Side-chain swaps in a minibinder against SAV1055

The binder covered a surface of SAV1055, an uncharacterized protein from Staphylococcus aureus, formed by two helical stretches and the loops that follow them. Nonpolar and aromatic side chains lie there alongside several acidic residues and a lysine. The 86-residue minibinder met this surface with its third and fourth helices and the loop between them.

Target sequence: MSRKTYEKIANINGMFNMLEQQIIHSQDMAHFRSEFFYVNHEHRENYEALLIYYKNSIDNPIVDGACYILALPEIFNSVDVFESELPFSWVYDENGITETMKSLSIPLQYLVAAALEVTDVNIFKPSGFTMGMNNWNIAQMRIFWQYTAIIRKEAL

Starting binder: KKKKLKDKKQAEDAAQDYQDAYDDYVDDSTDDTDKDLKDAGDNLLDAAKDNGLSDLVNVLFDDGYTPFQVAFVIYKQVKFLLKKNQ

Modelled complex:
């Protein structure tokens, strides 16, 4: 069996195995989060900083998952995250969807919108989930899969 | 409300020193690199307070975080403000 065959299977099955293994006898939250999928080192650093700032994130899977999305470098570098009351307060206001949200790449807009839809906040029609599932590439799907594991971690 | 870096040079120098110490600590975690990171963090916190970030620093310490954790968050905010103020 070739190395390419193992690596190809490991990309998809490896991701799902990682999601299944992320909570194993963990009493150490740093170890738990060290097993997450991150797009790069900056994503992980941003996430760690956001978890410090939003201290209730540890006990609130919805806030935790929101921090994971907000930590994506394109988003984190576009938003004054430490001035925002909630992770996604910057997305929309009384005038509708903000210019900051509109400045993001379309796939990231769909990710943010899908995360808001988990809390029954609907800013797009068709929904961010619908548009994302029809348009995300594999890297963006891995971000979404990791996000779903974070918000549903008690089921692991 | 609108945060500005009053002394952009001070903040930039402190953030760079912190980044260098952080990179050294990640590469090789020793008593010496740990001390250097703590010292750079303390200097960064001082620069941040001089640059309008006292409220953020105070909130984080009131939440019970260590100087190490507070400096890490402040570093990210200073980097953001340096980019925005180009």
């Amino acid at each position: 069996m070739s190395r390419k065959t193992y690596e190809k299977i490991a990309n998809i099955n490896g991701m799902f195995n990682m999601l299944e293994q992320q909570i194993i006898h963990s009493q150490d939250m740093a170890h738990f989060r060290s097993e997450f999928f991150y797009v790069n080192h900056e994503h992980r650093e941003n996430y760690e900083a956001l978890l410090i700032y939003y201290k209730n994130s540890i006990d609130n899977p919805i806030v935790d998952g929101a921090c994971y999305i907000l930590a994506l470098p394109e988003i984190f570098n576009s938003v004054d995250v430490f001035e925002s009351e909630l992770p996604f307060s910057w997305v929309y206001d009384e005038n509708g969807i903000t210019e900051t949200m509109k400045s993001l790449s379309i796939p990231l807009q769909y990710l943010v919108a899908a995360a808001l839809e988990v809390t029954d906040v609907n800013i797009f029609k068709p929904s961010g989930f619908t548009m994302g599932m029809n348009n995300w590439n594999i890297a963006q799907m891995r971000i979404f899969w990791q996000y779903t594991a974070i918000i549903r971690k008690e089921a692991l | 409300k609108k945060k500005k870096l009053k002394d952009k040079k001070q903040a930039e120098d402190a953030a760079q020193d912190y980044q260098d110490a952080y990179d050294d600590y990640v590469d090789d975690s020793t008593d010496d690199t740990d001390k250097d990171l703590k010292d750079a963090g303390d200097n960064l916190l001082d620069a941040a307070k001089d640059n309008g970030l006292s409220d953020l620093v105070n909130v984080l310490f009131d939440d019970g975080y260590t100087p190490f954790q507070v400096a890490f968050v402040i570093y990210k905010q200073v980097k953001f403000l340096l980019k925005k103020n180009q």

All structures and changes in binding described here were computed, not measured. Each step made one or more swaps in the current lead, the best design up to that point, and was compared with it.

The first step, D63Q, replaced a helix 3 aspartate that formed a salt bridge with target K55. The calculation was indifferent, and the starting design remained the current lead. Q63 hydrogen-bonded to K55 through its backbone, which may have offset the lost charge pair.

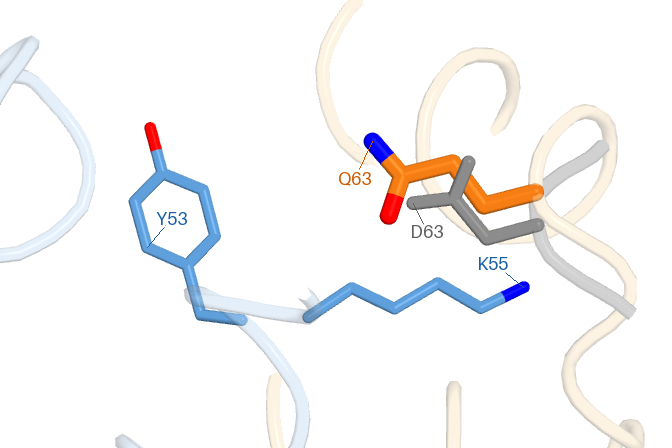
D63Q near target Y53 and K55, with the old side chain gray, the new one orange and target residues blue. In every panel, a dashed line is a polar contact in that particular model; a bond that most other predictions lack is treated as absent in the text.

K2L+D63Q repeated that swap and added one at a loop lysine with no lasting target contact. The pair was predicted to improve binding and became the current lead. Q63 rested against target K55, while L2 only grazed target D80. Since D63Q alone had been neutral, the gain probably depended on K2L, although so faint a contact hardly explains it.

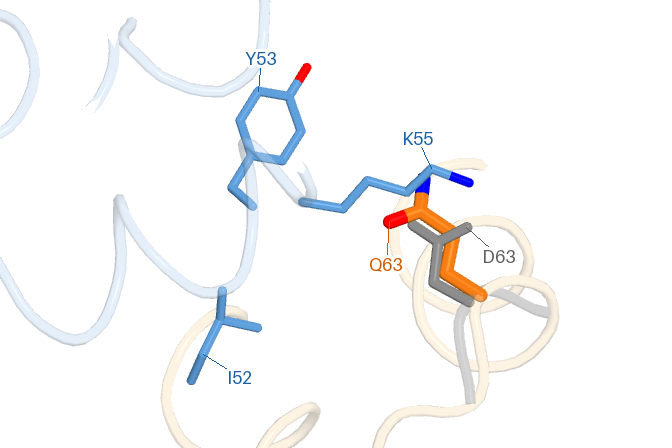
D63Q beside target I52, Y53 and K55.

F72Y+N85Q altered helix 4, where F72 lay against target E45, E48 and A49, and N85 had no regular partner. This step was strongly disfavored by the calculation. Y72 hydrogen-bonded to E48 but no longer packed against E45, and Q85 stayed free. Burying a hydroxyl may have cost more than the new bond returned, though the swaps were not tested separately.

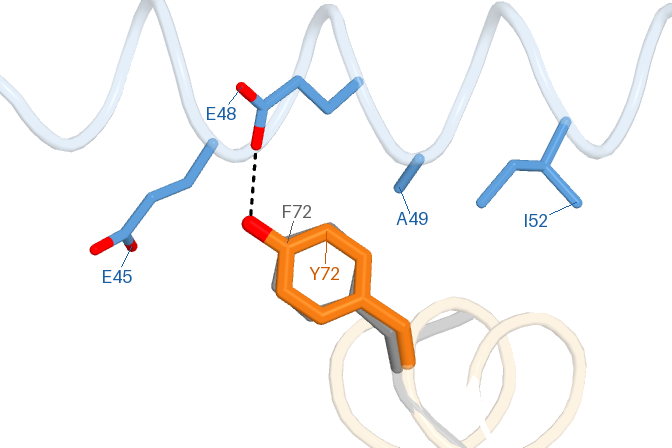
F72Y with target E45, E48, A49 and I52.

F80W+K84Y enlarged the ring covering target N77, V79 and D80 and replaced a lysine that brushed target N77 and S78. The pair was expected to reduce affinity sharply. The binder could not be placed reliably on the target, so there were no new contacts to interpret. Crowding by the bulkier side chains is one possible cause.

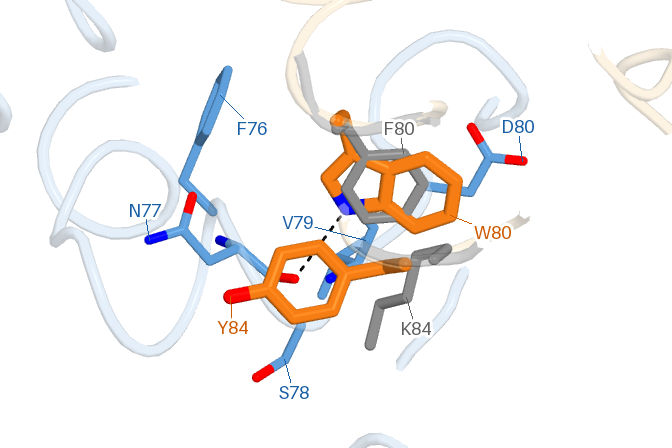
F80W+K84Y with target F76 through D80.

Q69L put leucine in place of a helix 4 glutamine that leaned on target I52. It was predicted to impair binding. L69 still touched I52, and binder Y22 and Q63 even gained hydrogen bonds to the target. Two aliphatic side chains would normally pair well, and the contacts leave this loss unexplained.

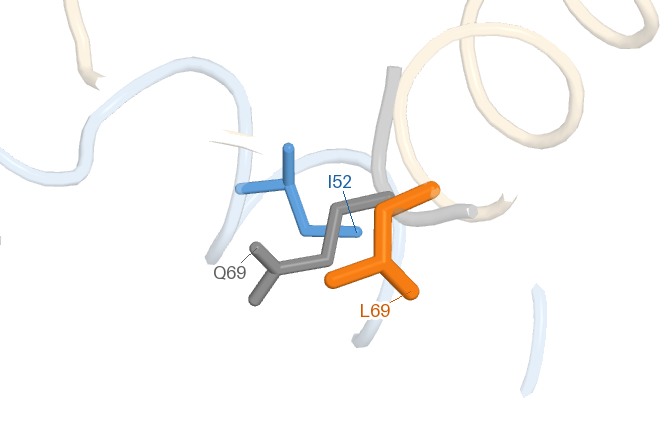
Q69L next to target I52.

Y22W+F72Y changed a helix 1 tyrosine that skimmed target E45, along with the phenylalanine over target E45, E48 and A49. The calculation disfavored it heavily. W22 remained marginal, Y72 kept its packing and hydrogen-bonded to the E45 backbone, and binder Q63 lost its packing against target K55. Both pairs containing F72Y had now fared badly, casting suspicion on the hydroxyl without isolating it.

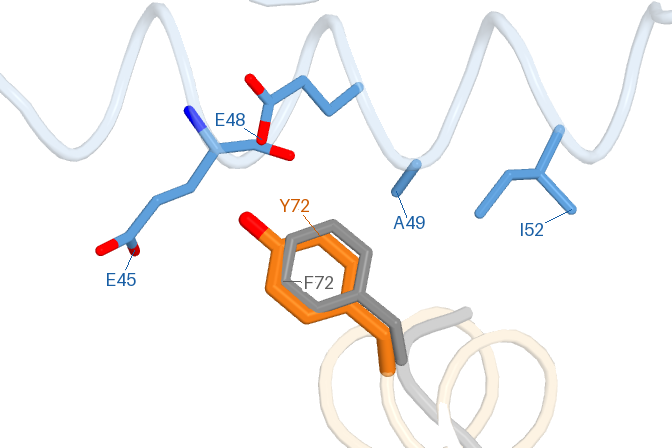
F72Y among target E45, E48, A49 and I52.

V59K exchanged a helix 3 valine that made no consistent contact with the target. The swap was expected to enhance affinity and was carried forward. K59 formed a hydrogen bond with target Y53, presumably because a long side chain with a polar tip could reach a partner that valine could not.

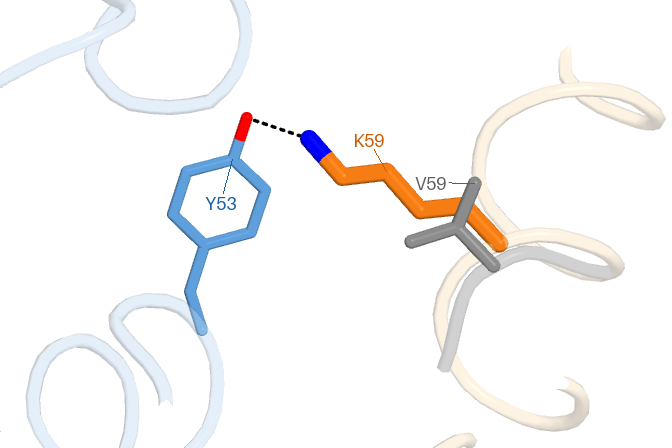
V59K and target Y53.

S29P+Y65N changed two loop residues. S29 had no stable target contact, whereas Y65 lay against target I52 and hydrogen-bonded to its backbone. The pair was favored by the calculation and became the current lead. N65 kept the packing but not the bond. Nearby, binder K59 settled against target Y53, binder Q63 bonded to the Y53 backbone, and the backbone of binder G64 bonded to target K55, while some packing on target K55 and F82 was lost. Asparagine may have let its loop reseat, or proline may have stiffened the binder, so neither can take sole credit.

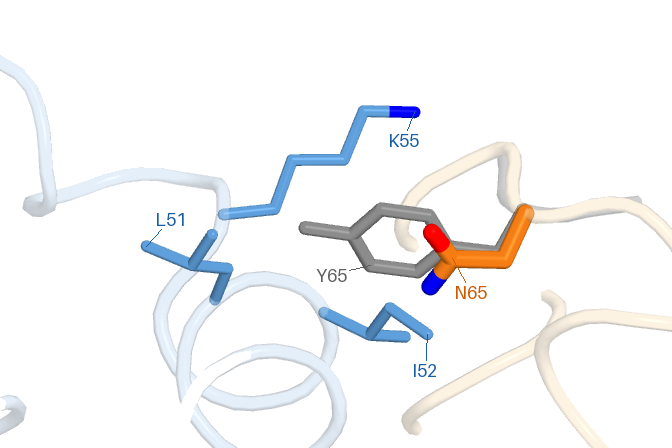
Y65N near target L51, I52 and K55.

Q63D restored aspartate where glutamine had been hydrogen-bonding to target K55 and the backbone of target Y53. Predicted binding was essentially unchanged, and Q63 stayed. D63 lost the Y53 bond but kept its backbone bond to K55 and packed against that residue. As in the first step, charge here seemed to matter little.

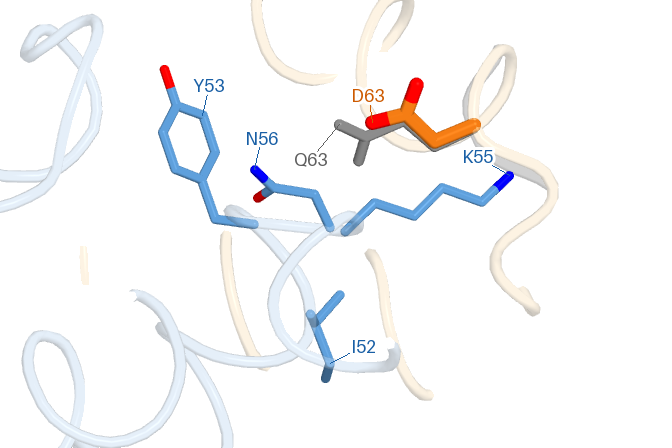
Q63D with target I52, Y53, K55 and N56.

F72L removed the aromatic ring lying over target E45, E48 and A49. The calculation showed no real preference, so F72 was retained. L72 covered E48 and A49 but not E45, suggesting that a smaller nonpolar side chain was enough to fill this site.

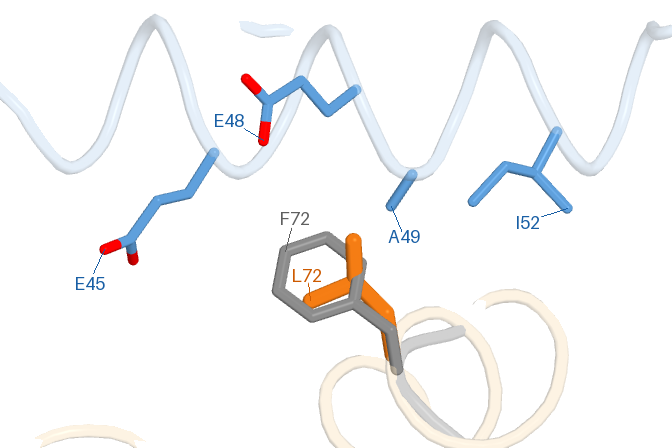
F72L beside target E45, E48, A49 and I52.

K59F+K76Y made two binder lysines aromatic. K59 had engaged target Y53, while K76, in helix 4, had a salt bridge to target E45, a hydrogen bond to target N46 and packing against target F76. The step was predicted to impair binding severely, and no trustworthy bound arrangement emerged. Lost polar bonds and added bulk could both have contributed, at either position.

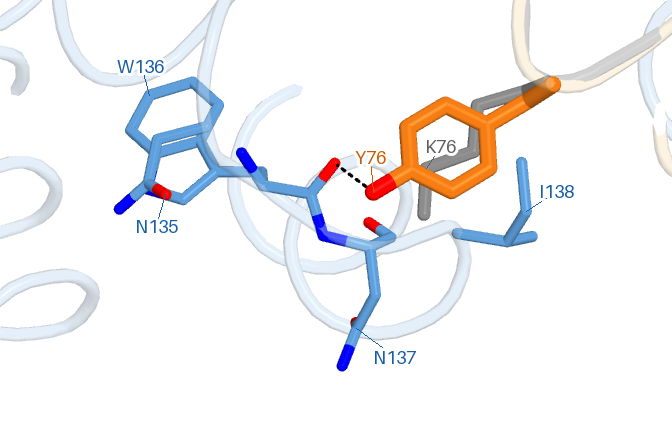
K76Y, with the old binder overlaid on the new pose, near target N135, W136, N137 and I138.

A11L+F80Y changed a helix 1 alanine without a steady target partner and the phenylalanine over target N77, V79 and D80. Expected affinity held about level, and neither swap was kept. L11 stayed out of the interface, and Y80 met the same residues as before. This fairly polar patch apparently had room for a hydroxyl.

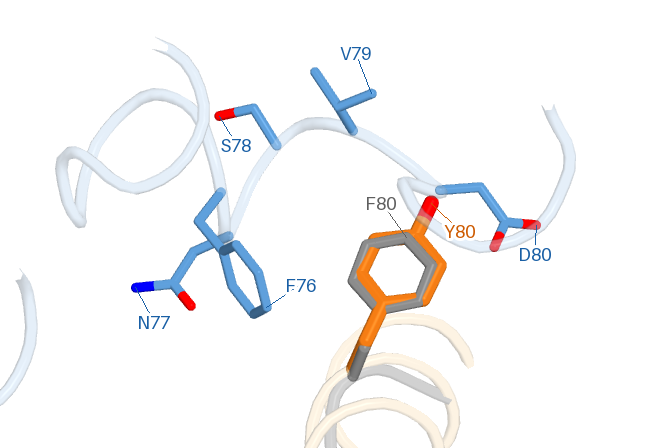
F80Y with target F76 through D80.

Y22D+K83L replaced two residues on the fringe of the interface, in light contact with target E45 and N77 respectively. The calculation rated the pair about equal to the current lead, which stood. D22 formed a salt bridge with target R3, L83 remained peripheral, and binder K84 bonded to the N77 backbone. Such bonds may add little at an edge, where water competes for them.

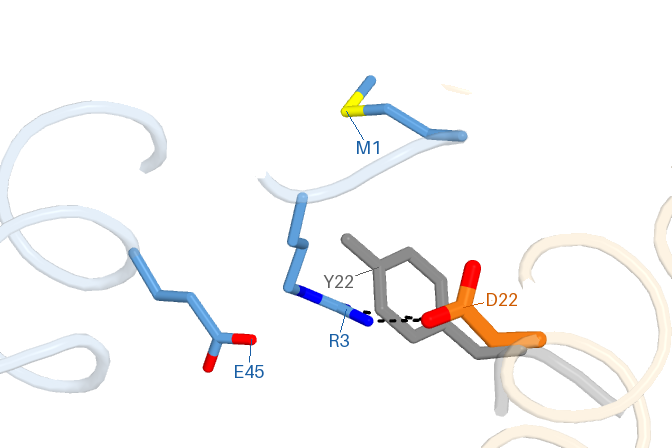
Y22D with target M1, R3 and E45.

Q69Y+Q77K replaced two helix 4 glutamines. Q69 touched target I52, and Q77 hydrogen-bonded to target D80 while resting on target F82. No appreciable change in binding was predicted, and the pair was set aside. Y69 stayed on I52, and K77 kept F82 while forming salt bridges with target D80 and E83. Binder G64 and N65 lost their target contacts, which may have cancelled any benefit.

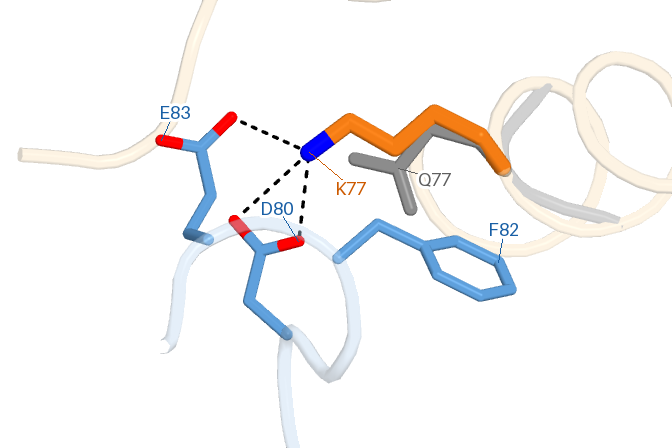
Q77K near target D80, F82 and E83.

K76S shortened the lysine that reached target E45, N46 and F76. It was expected to reduce affinity slightly. S76 gave up all those contacts and touched only target F82. The small penalty suggests that the lysine's bonds helped modestly, and that their loss alone would not account for the earlier K59F+K76Y result.

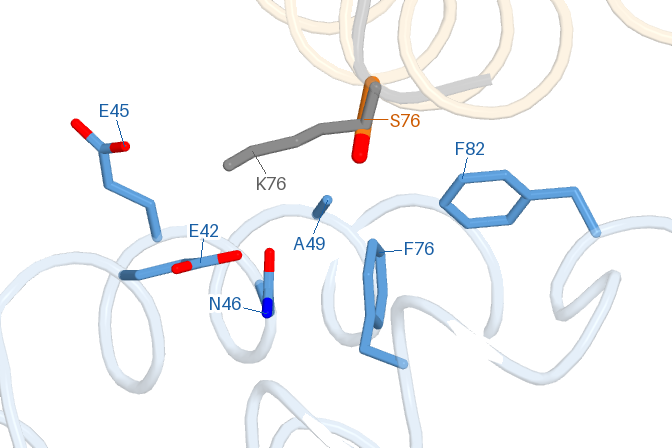
K76S among target E45, N46, F76 and F82.

V73F enlarged a helix 4 valine nestled among target A49, I52 and F82. The swap was disfavored by the calculation. F73 kept A49 but traded the others for target Y53 and V81, and binder Q63, N65 and F72 each lost contacts. The ring was probably too large for the space and displaced its neighbors.

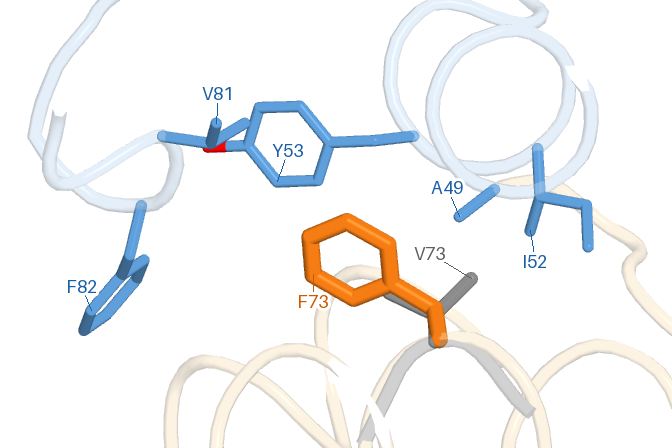
V73F with target A49, I52, Y53, V81 and F82.

The best design overall carried K2L+S29P+V59K+D63Q+Y65N. It was predicted to bind far better than the start, and its interface was modelled with confidence.

Final binder: KLKKLKDKKQAEDAAQDYQDAYDDYVDDPTDDTDKDLKDAGDNLLDAAKDNGLSDLVNKLFDQGNTPFQVAFVIYKQVKFLLKKNQ

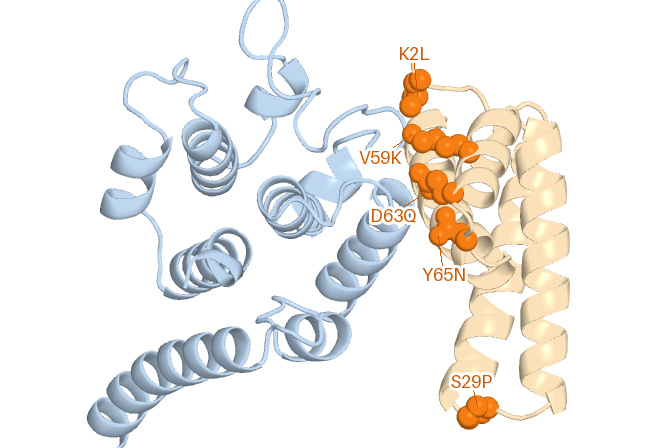
The whole final complex, with the target pale blue, the binder pale orange and side chains that differ from the start as orange spheres.

Against this target, the predictions favored a binder whose helix 4 supplied well-fitted nonpolar side chains: a compact V73 among target A49, I52 and F82, phenylalanine or leucine at position 72, and phenylalanine or tyrosine at position 80. Around them, binder K76 was mildly preferred to serine opposite target E45 and N46, binder Q77 paired with target D80, and binder Q69 was preferred to leucine on target I52, although Q69Y+Q77K was tolerated. From helix 3 and its loop, they favored a design with L56, L60 and a hydrogen-bonding K59 against target Y53, backbone bonds to target K55, and either glutamine or aspartate at position 63. K2L and the pair S29P+Y65N also belonged to the favored design, for less certain reasons.

The predictions argued against a large ring at binder position 73 and, on the evidence of paired swaps only, against F72Y, F80W+K84Y and K59F+K76Y. Variants that added salt bridges to the target brought no computed advantage.